User: The target is small ribosomal subunit protein bS20: MANHSSAKKAARQTVKRTLINKKRSSAIKTFIKKVVHEISIGNKENANIALSVAQSKIMQGVKKNIIKLNTASRKISRLSRQIKSLKVNNTL
The starting minibinder is: DRIVREIEDRIEQGMEEIEAAGGEVSDETREVFRVIREAAKANPEIGRILLNLLDLFIDIYVAAAQ

Co-folded model of the target and the binder:
Amino acid sequence: MANHSSAKKAARQTVKRTLINKKRSSAIKTFIKKVVHEISIGNKENANIALSVAQSKIMQGVKKNIIKLNTASRKISRLSRQIKSLKVNNTL
Amino acid sequence: DRIVREIEDRIEQGMEEIEAAGGEVSDETREVFRVIREAAKANPEIGRILLNLLDLFIDIYVAAAQ
Repeated sequence: MANHSSAKKAARQTVKRTLINKKRSSAIKTFIKKVVHEISIGNKENANIALSVAQSKIMQGVKKNIIKLNTASRKISRLSRQIKSLKVNNTL
Repeated sequence: DRIVREIEDRIEQGMEEIEAAGGEVSDETREVFRVIREAAKANPEIGRILLNLLDLFIDIYVAAAQ
């Protein structure tokens, strides 16, 4: 049975893992900027593609924080639907 | 505008959360915040999407710092 009391102790050990997460955080920053850029120029389809790539990187990068990962997954799904909802102006 | 104000508030809160978790608000992170804020100013109609993207980014960064 999974044990979340390790997660509480692991929180004080997160400093050691910061170096690995720094690499993934840098990649995530790049994808986030791309999503913003594609949305800003009205390219909703490329924005959703970039968001999907970012989702994959995020899920890999934070898997040890399962509760926060589930929250992130739900937020990504909401974002994808919101971007699809904006397609009204770009379906032409 | 209201959505731009919400984004600015979330950025401010996010910086506090990052620092409380032991992280640093780097210049690259500040640039991401600025890019989102400016996109929302230019395109308020996508502002809620940008707010949700900002919220996600901060949560991931805070989780990585902990």
How does it sit on the target?

Expert: Its second and third helices lie against a helical face of bS20. From helix 3, Ile46, Ile49, Leu50, Leu53, Leu56 and Ile60 cover a hydrophobic strip that includes target Ile32, Val36, Ile58, Leu79 and Ile83, while binder Asp55 and Asp59 pair with target Lys75. Binder Ser26, Glu28, Thr29, Val32 and Phe57 gather around target Lys29. All structures and effects described here come from computational prediction, not measurement.

User: With methionine in place of Ala64, is the binder stronger or weaker than the starting design?

Expert: Stronger, by prediction, so the substitution is kept. In helix 3, alanine only grazes target Asn21. Methionine rests against target Asn21, Arg24 and Ile28, with a backbone hydrogen bond to Asn21. Its longer side chain probably covers surface that alanine cannot reach.

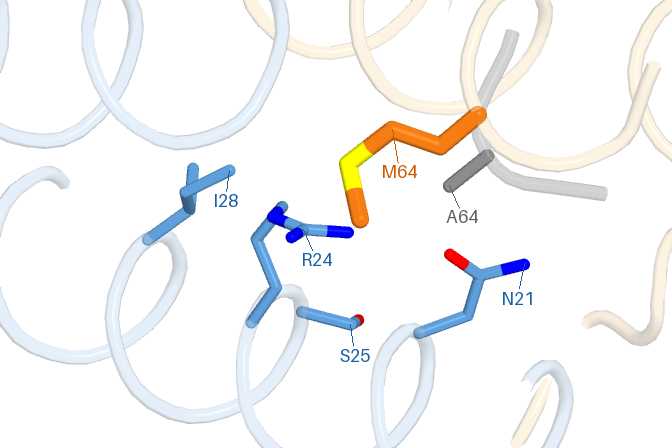
Methionine (orange) in place of Ala64 (gray), with target Asn21, Arg24, Ser25 and Ile28 in blue. These views use one predicted model apiece and draw its polar contacts as dashes; the text goes by what most predictions agree on, which may be fewer bonds.

User: Is the variant with arginine in place of Phe57 worse at binding than the best design so far?

Expert: Yes, it is predicted to be far worse, and Phe57 stays. This helix 3 ring lies against target Ile28, Lys29 and Ile32, whereas the arginine variant cannot be placed reliably. A positive charge likely sits badly between isoleucines and beside a lysine.

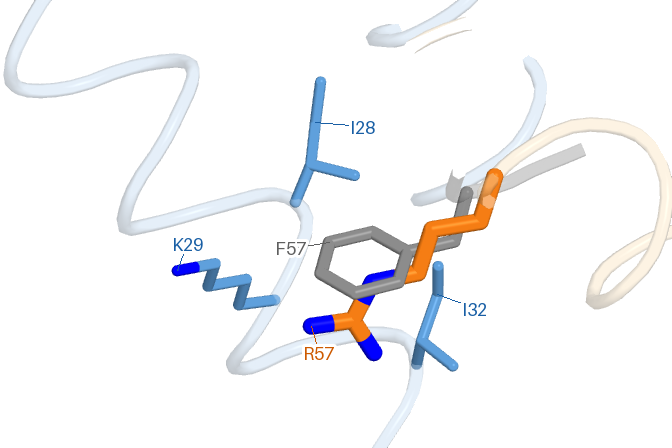
Arginine in place of Phe57, with target Ile28, Lys29 and Ile32.

User: Would it bind better or worse with methionine in place of Val32 and phenylalanine in place of Leu50?

Expert: Neither; predicted binding is similar, so the pair is set aside. In helix 2, methionine keeps valine's contacts with target Lys29, Ile32 and Lys33. In helix 3, phenylalanine retains target Val36 and adds Ile39. However, binder Ile46 loses target Ile39 and binder Ile49 loses target Ile83, so the extra bulk may simply redistribute the packing.

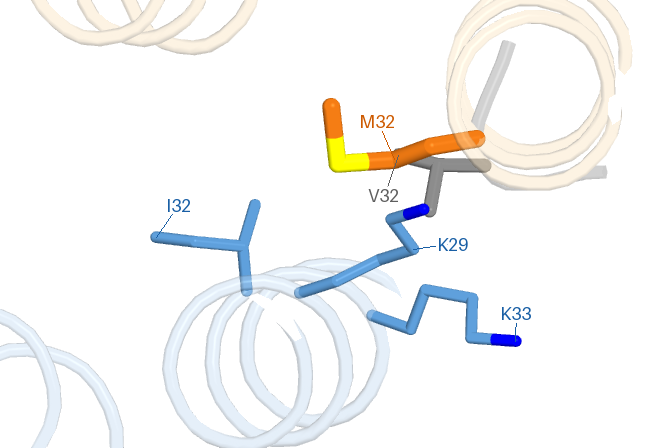
Methionine in place of Val32, with target Lys29, Ile32 and Lys33.

User: Is the binder improved by phenylalanine in place of Leu53?

Expert: It appears not; predicted binding worsens sharply, and Leu53 stays. Leucine nestles among target Ile32, Val35 and Leu79, in the middle of the interface. Phenylalanine yields no dependable binding arrangement, suggesting that a rigid ring fits this space poorly despite being hydrophobic.

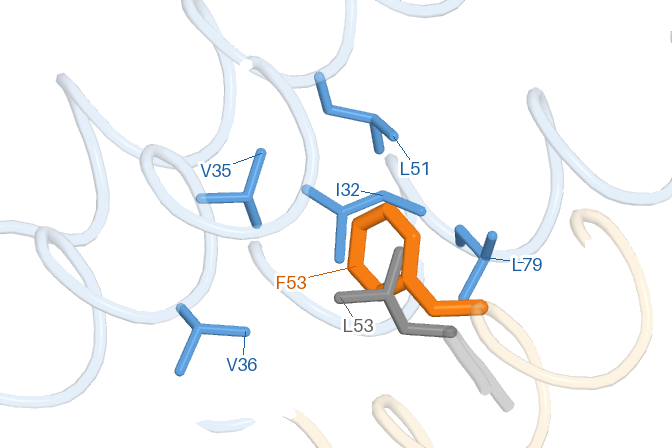
Phenylalanine in place of Leu53, with target Ile32, Val35, Val36, Leu51 and Leu79.

User: Does lysine in place of Ala39, with alanine in place of Met64, bring stronger binding?

Expert: No, modelled binding weakens, and both are dropped. In helix 2, lysine leans on target Val36 and Ser40, which alanine only skims, but binder Val35 loses target Val36. Ala64 gives up methionine's hold on target Asn21, Arg24 and Ile28. That reverses the first step and may account for the decline, leaving lysine's own effect unclear.

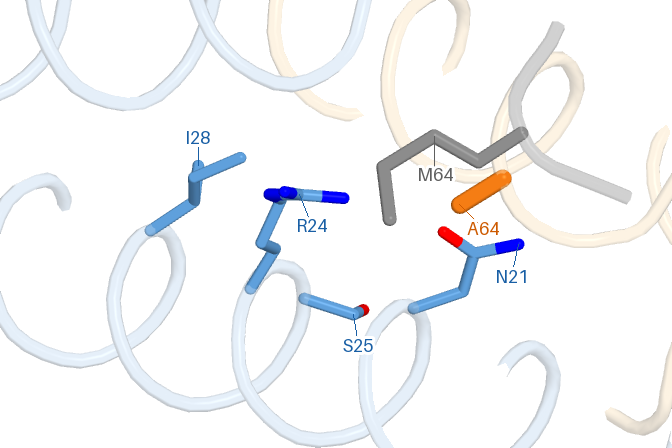
Alanine in place of Met64, with target Asn21, Arg24, Ser25 and Ile28.

User: Is the binder stronger or weaker with valine in place of its Ser26?

Expert: Neither; it is computed to be about on par, and serine remains. This loop serine hydrogen-bonds to target Lys29, while valine makes no lasting contact. The bond seems dispensable, perhaps because other binder residues also engage that lysine.

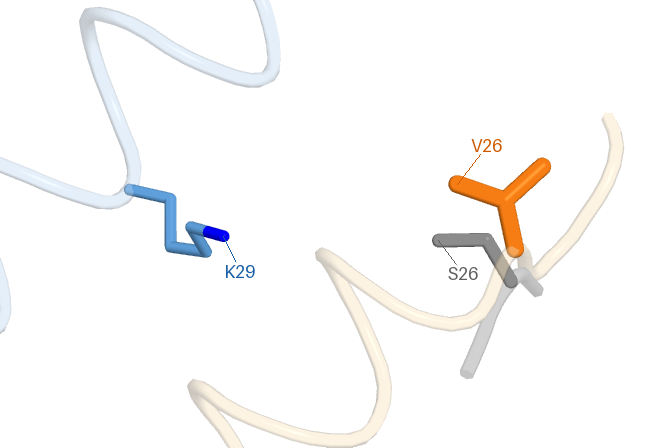
Valine in place of binder Ser26, with target Lys29.

User: Is binding worse with tyrosine in place of Glu28 and tryptophan in place of Asp55?

Expert: Yes, far worse in the prediction, so neither is kept. Glu28 in helix 2 forms a salt bridge with target Lys29, and Asp55 in helix 3 does so with target Lys75. With the aromatics, the binder's placement becomes uncertain. Lost charge pairing or added bulk at either site could be responsible.

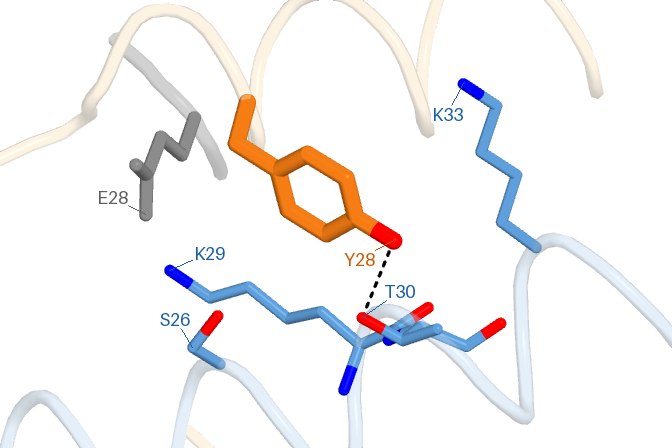
Tyrosine in place of Glu28, with target Ser26, Lys29, Thr30 and Lys33.

User: Would it bind better or worse with methionine in place of Tyr61?

Expert: Better, as modelled, making this the best design so far. In helix 3, tyrosine rests on target Ser25, while methionine lies against target Lys29. Binder Glu28 gains a hydrogen bond to target Ser26 and binder Val35 reaches target Lys33, although binder Met64 loses target Arg24. The flexible side chain may let the helices settle more comfortably.

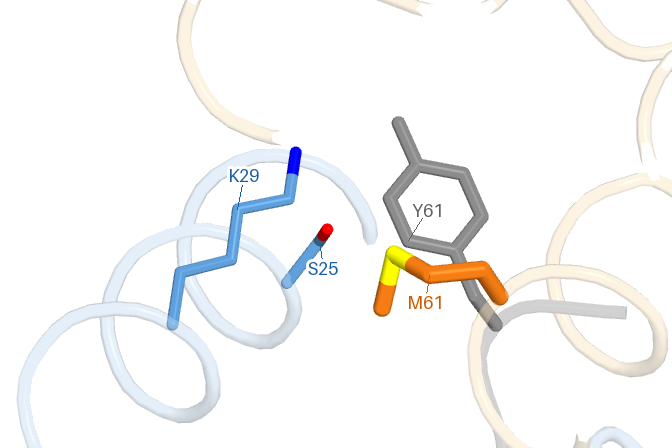
Methionine in place of Tyr61, with target Ser25 and Lys29.

User: Is the binder improved by phenylalanine in place of Glu28 and tyrosine in place of Asp59?

Expert: It appears not; computed binding falls steeply, and the pair is discarded. Phenylalanine touches target Lys22 and Lys29. Tyrosine, in helix 3, meets target Thr71 and Lys75 and hydrogen-bonds to the backbone of target Lys68. But the salt bridges to Lys29 and Lys75 from these positions vanish, as does the bond to target Ser26. The new packing apparently cannot compensate.

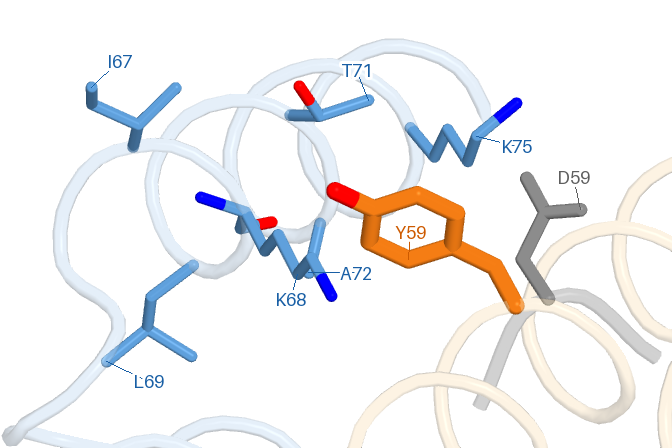
Tyrosine in place of Asp59, with target Lys68, Thr71, Ala72 and Lys75.

User: Does aspartate in place of Glu28 bring stronger binding than the best design so far?

Expert: No; predicted binding roughly matches it, and Glu28 stays. The shorter aspartate still touches target Lys29 but loses the salt bridge and the hydrogen bond to target Ser26. Those bonds therefore seem inessential. The aromatic pairs may have suffered instead from bulk, lost negative charge or the changes facing target Lys75.

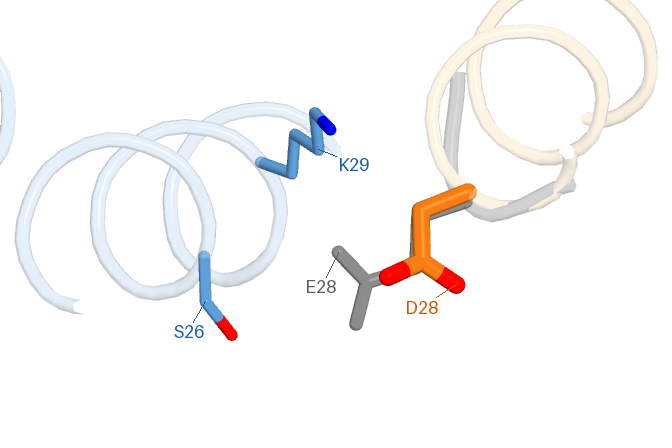
Aspartate in place of Glu28, with target Ser26 and Lys29.

User: With glutamine in place of Ile49 and methionine in place of Ile60, is the binder stronger or weaker?

Expert: Much weaker, by prediction, so both are rejected. Along helix 3, Ile49 contacts target Gln82, Ile83 and Leu86, and Ile60 contacts target Ile28 and Ile58. No trustworthy complex emerges for the variant. Polar glutamine on a largely hydrophobic patch is a plausible cause, but this step cannot separate the substitutions.

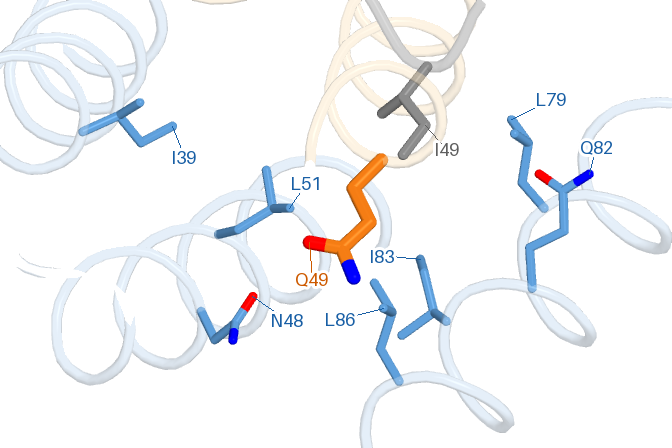
Glutamine in place of Ile49, with target Leu79, Gln82, Ile83 and Leu86.

User: Is binding worse with aspartate in place of binder Ser26 and threonine in place of Ile60?

Expert: No, it is predicted to be better, and both carry forward. Aspartate turns the hydrogen bond with target Lys29 into a salt bridge. The smaller threonine keeps target Ile58 but loses Ile28, while binder Leu56 gains target Ile58 and binder Glu31 gains target Lys33. Added charge could help where neutral valine did not, though the repacking may matter as much.

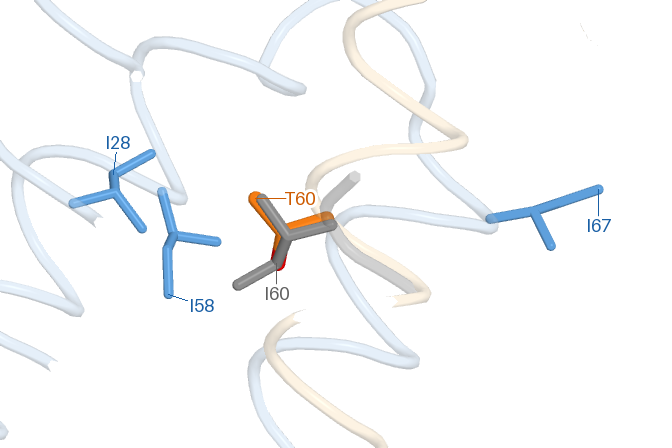
Threonine in place of Ile60, with target Ile28, Ile58 and Ile67.

User: Would it bind better or worse with tryptophan in place of Thr29?

Expert: Far worse, the prediction suggests, so Thr29 stays. This helix 2 threonine hydrogen-bonds to target Lys29, whereas tryptophan merely presses against it. Besides removing a polar partner, the large ring probably crowds the binder residues around the lysine.

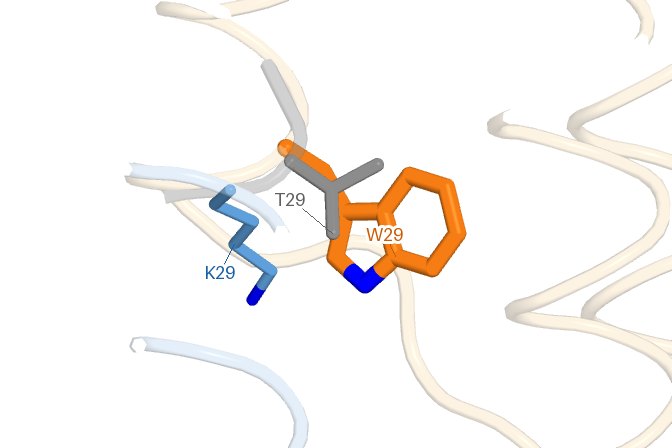
Tryptophan in place of binder Thr29, with target Lys29.

User: Is the binder improved by histidine in place of Met64?

Expert: It appears not; modelled binding worsens, and methionine is retained. Histidine keeps target Arg24 and Gly61 but loses Asn21 and Ile28. Together with the alanine result, this suggests that the site prefers a long, flexible, nonpolar side chain.

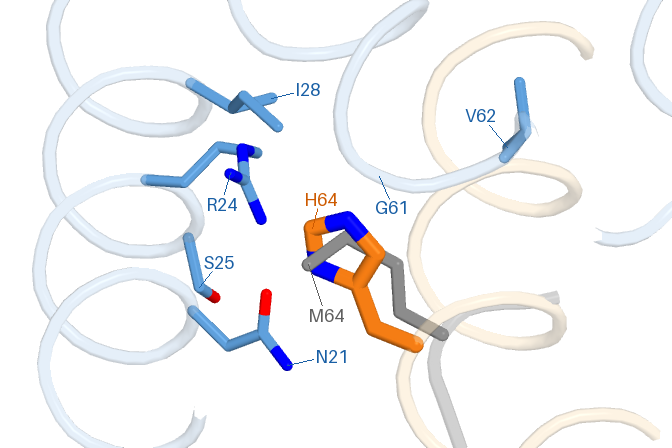
Histidine in place of Met64, with target Asn21, Arg24, Ile28 and Gly61.

User: Does serine in place of both Asp1 and Asn43 bring stronger binding?

Expert: Yes, stronger binding is predicted, and both are kept. Asp1 has no persistent target contact, Asn43 only brushes target Ser40, and neither loop serine steadily engages the target. Binder Glu45 newly meets target Leu86 and hydrogen-bonds to the backbone of target Lys87. The effect may be indirect, since the substituted positions' own contacts do not explain it.

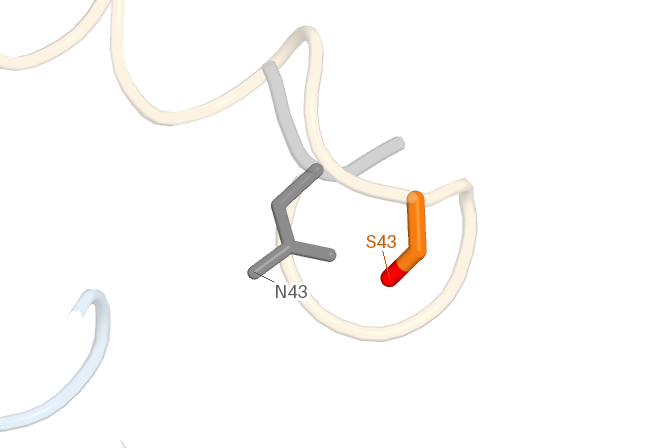
Serine in place of Asn43, with the old binder laid onto the new pose and no target residue near enough to draw.

User: With leucine in place of binder Val35 and glutamine in place of Arg48, is binding stronger or weaker?

Expert: Neither; it is expected to be about level, so the pair is not adopted. In helix 2, leucine keeps target Lys33 but loses Val36. Position 48, in helix 3, hardly reaches target Gln82 with either side chain. Both changes seem to be tolerated at the interface's edge.

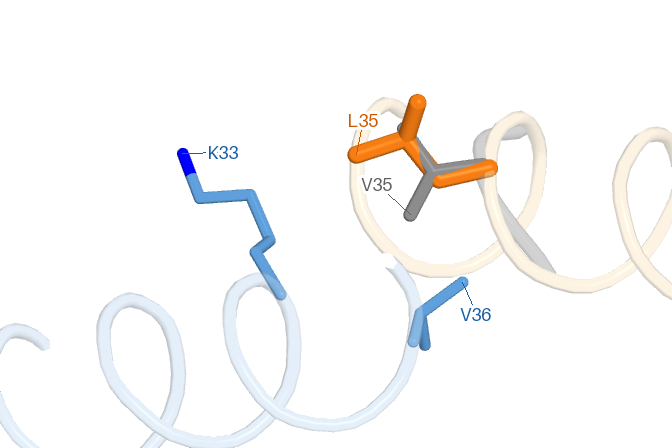
Leucine in place of binder Val35, with target Lys33 and Val36.

User: Which design is best overall?

Expert: The one carrying Ser1, Asp26, Ser43, Thr60, Met61 and Met64, which has a confidently modelled interface and is predicted to bind far better than the start. Its sequence is: SRIVREIEDRIEQGMEEIEAAGGEVDDETREVFRVIREAAKASPEIGRILLNLLDLFIDTMVAMAQ

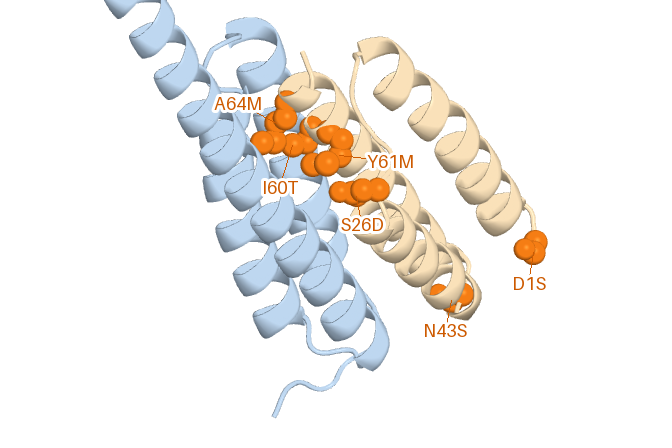
The final complex, with the target pale blue, the binder pale orange and side chains that differ from the start as orange spheres.

User: What does this target want from a binder?

Expert: The predictions favor a closely fitted hydrophobic face on helix 3: leucine at 53 among target Ile32, Val35 and Leu79, phenylalanine at 57 beside target Lys29, and probably isoleucine at 49 against target Ile83 and Leu86. Toward the end of that helix, they favor flexible methionines at 61 and 64, near target Ile28.

Around this core, they favor polar partners for the target's lysines: binder Asp55 and Asp59 for Lys75, and binder Thr29 with acidic residues at 26 and 28 for Lys29. Either acid serves at 28. Binder Asp26 with Thr60, and Ser1 with Ser43, are supported only as pairs.

The predictions argue against positive charge at binder position 57, a bulky ring at 53 or 29, alanine or histidine at 64, and exchanging acids for aromatics at both lysines at once, even when that creates new contacts.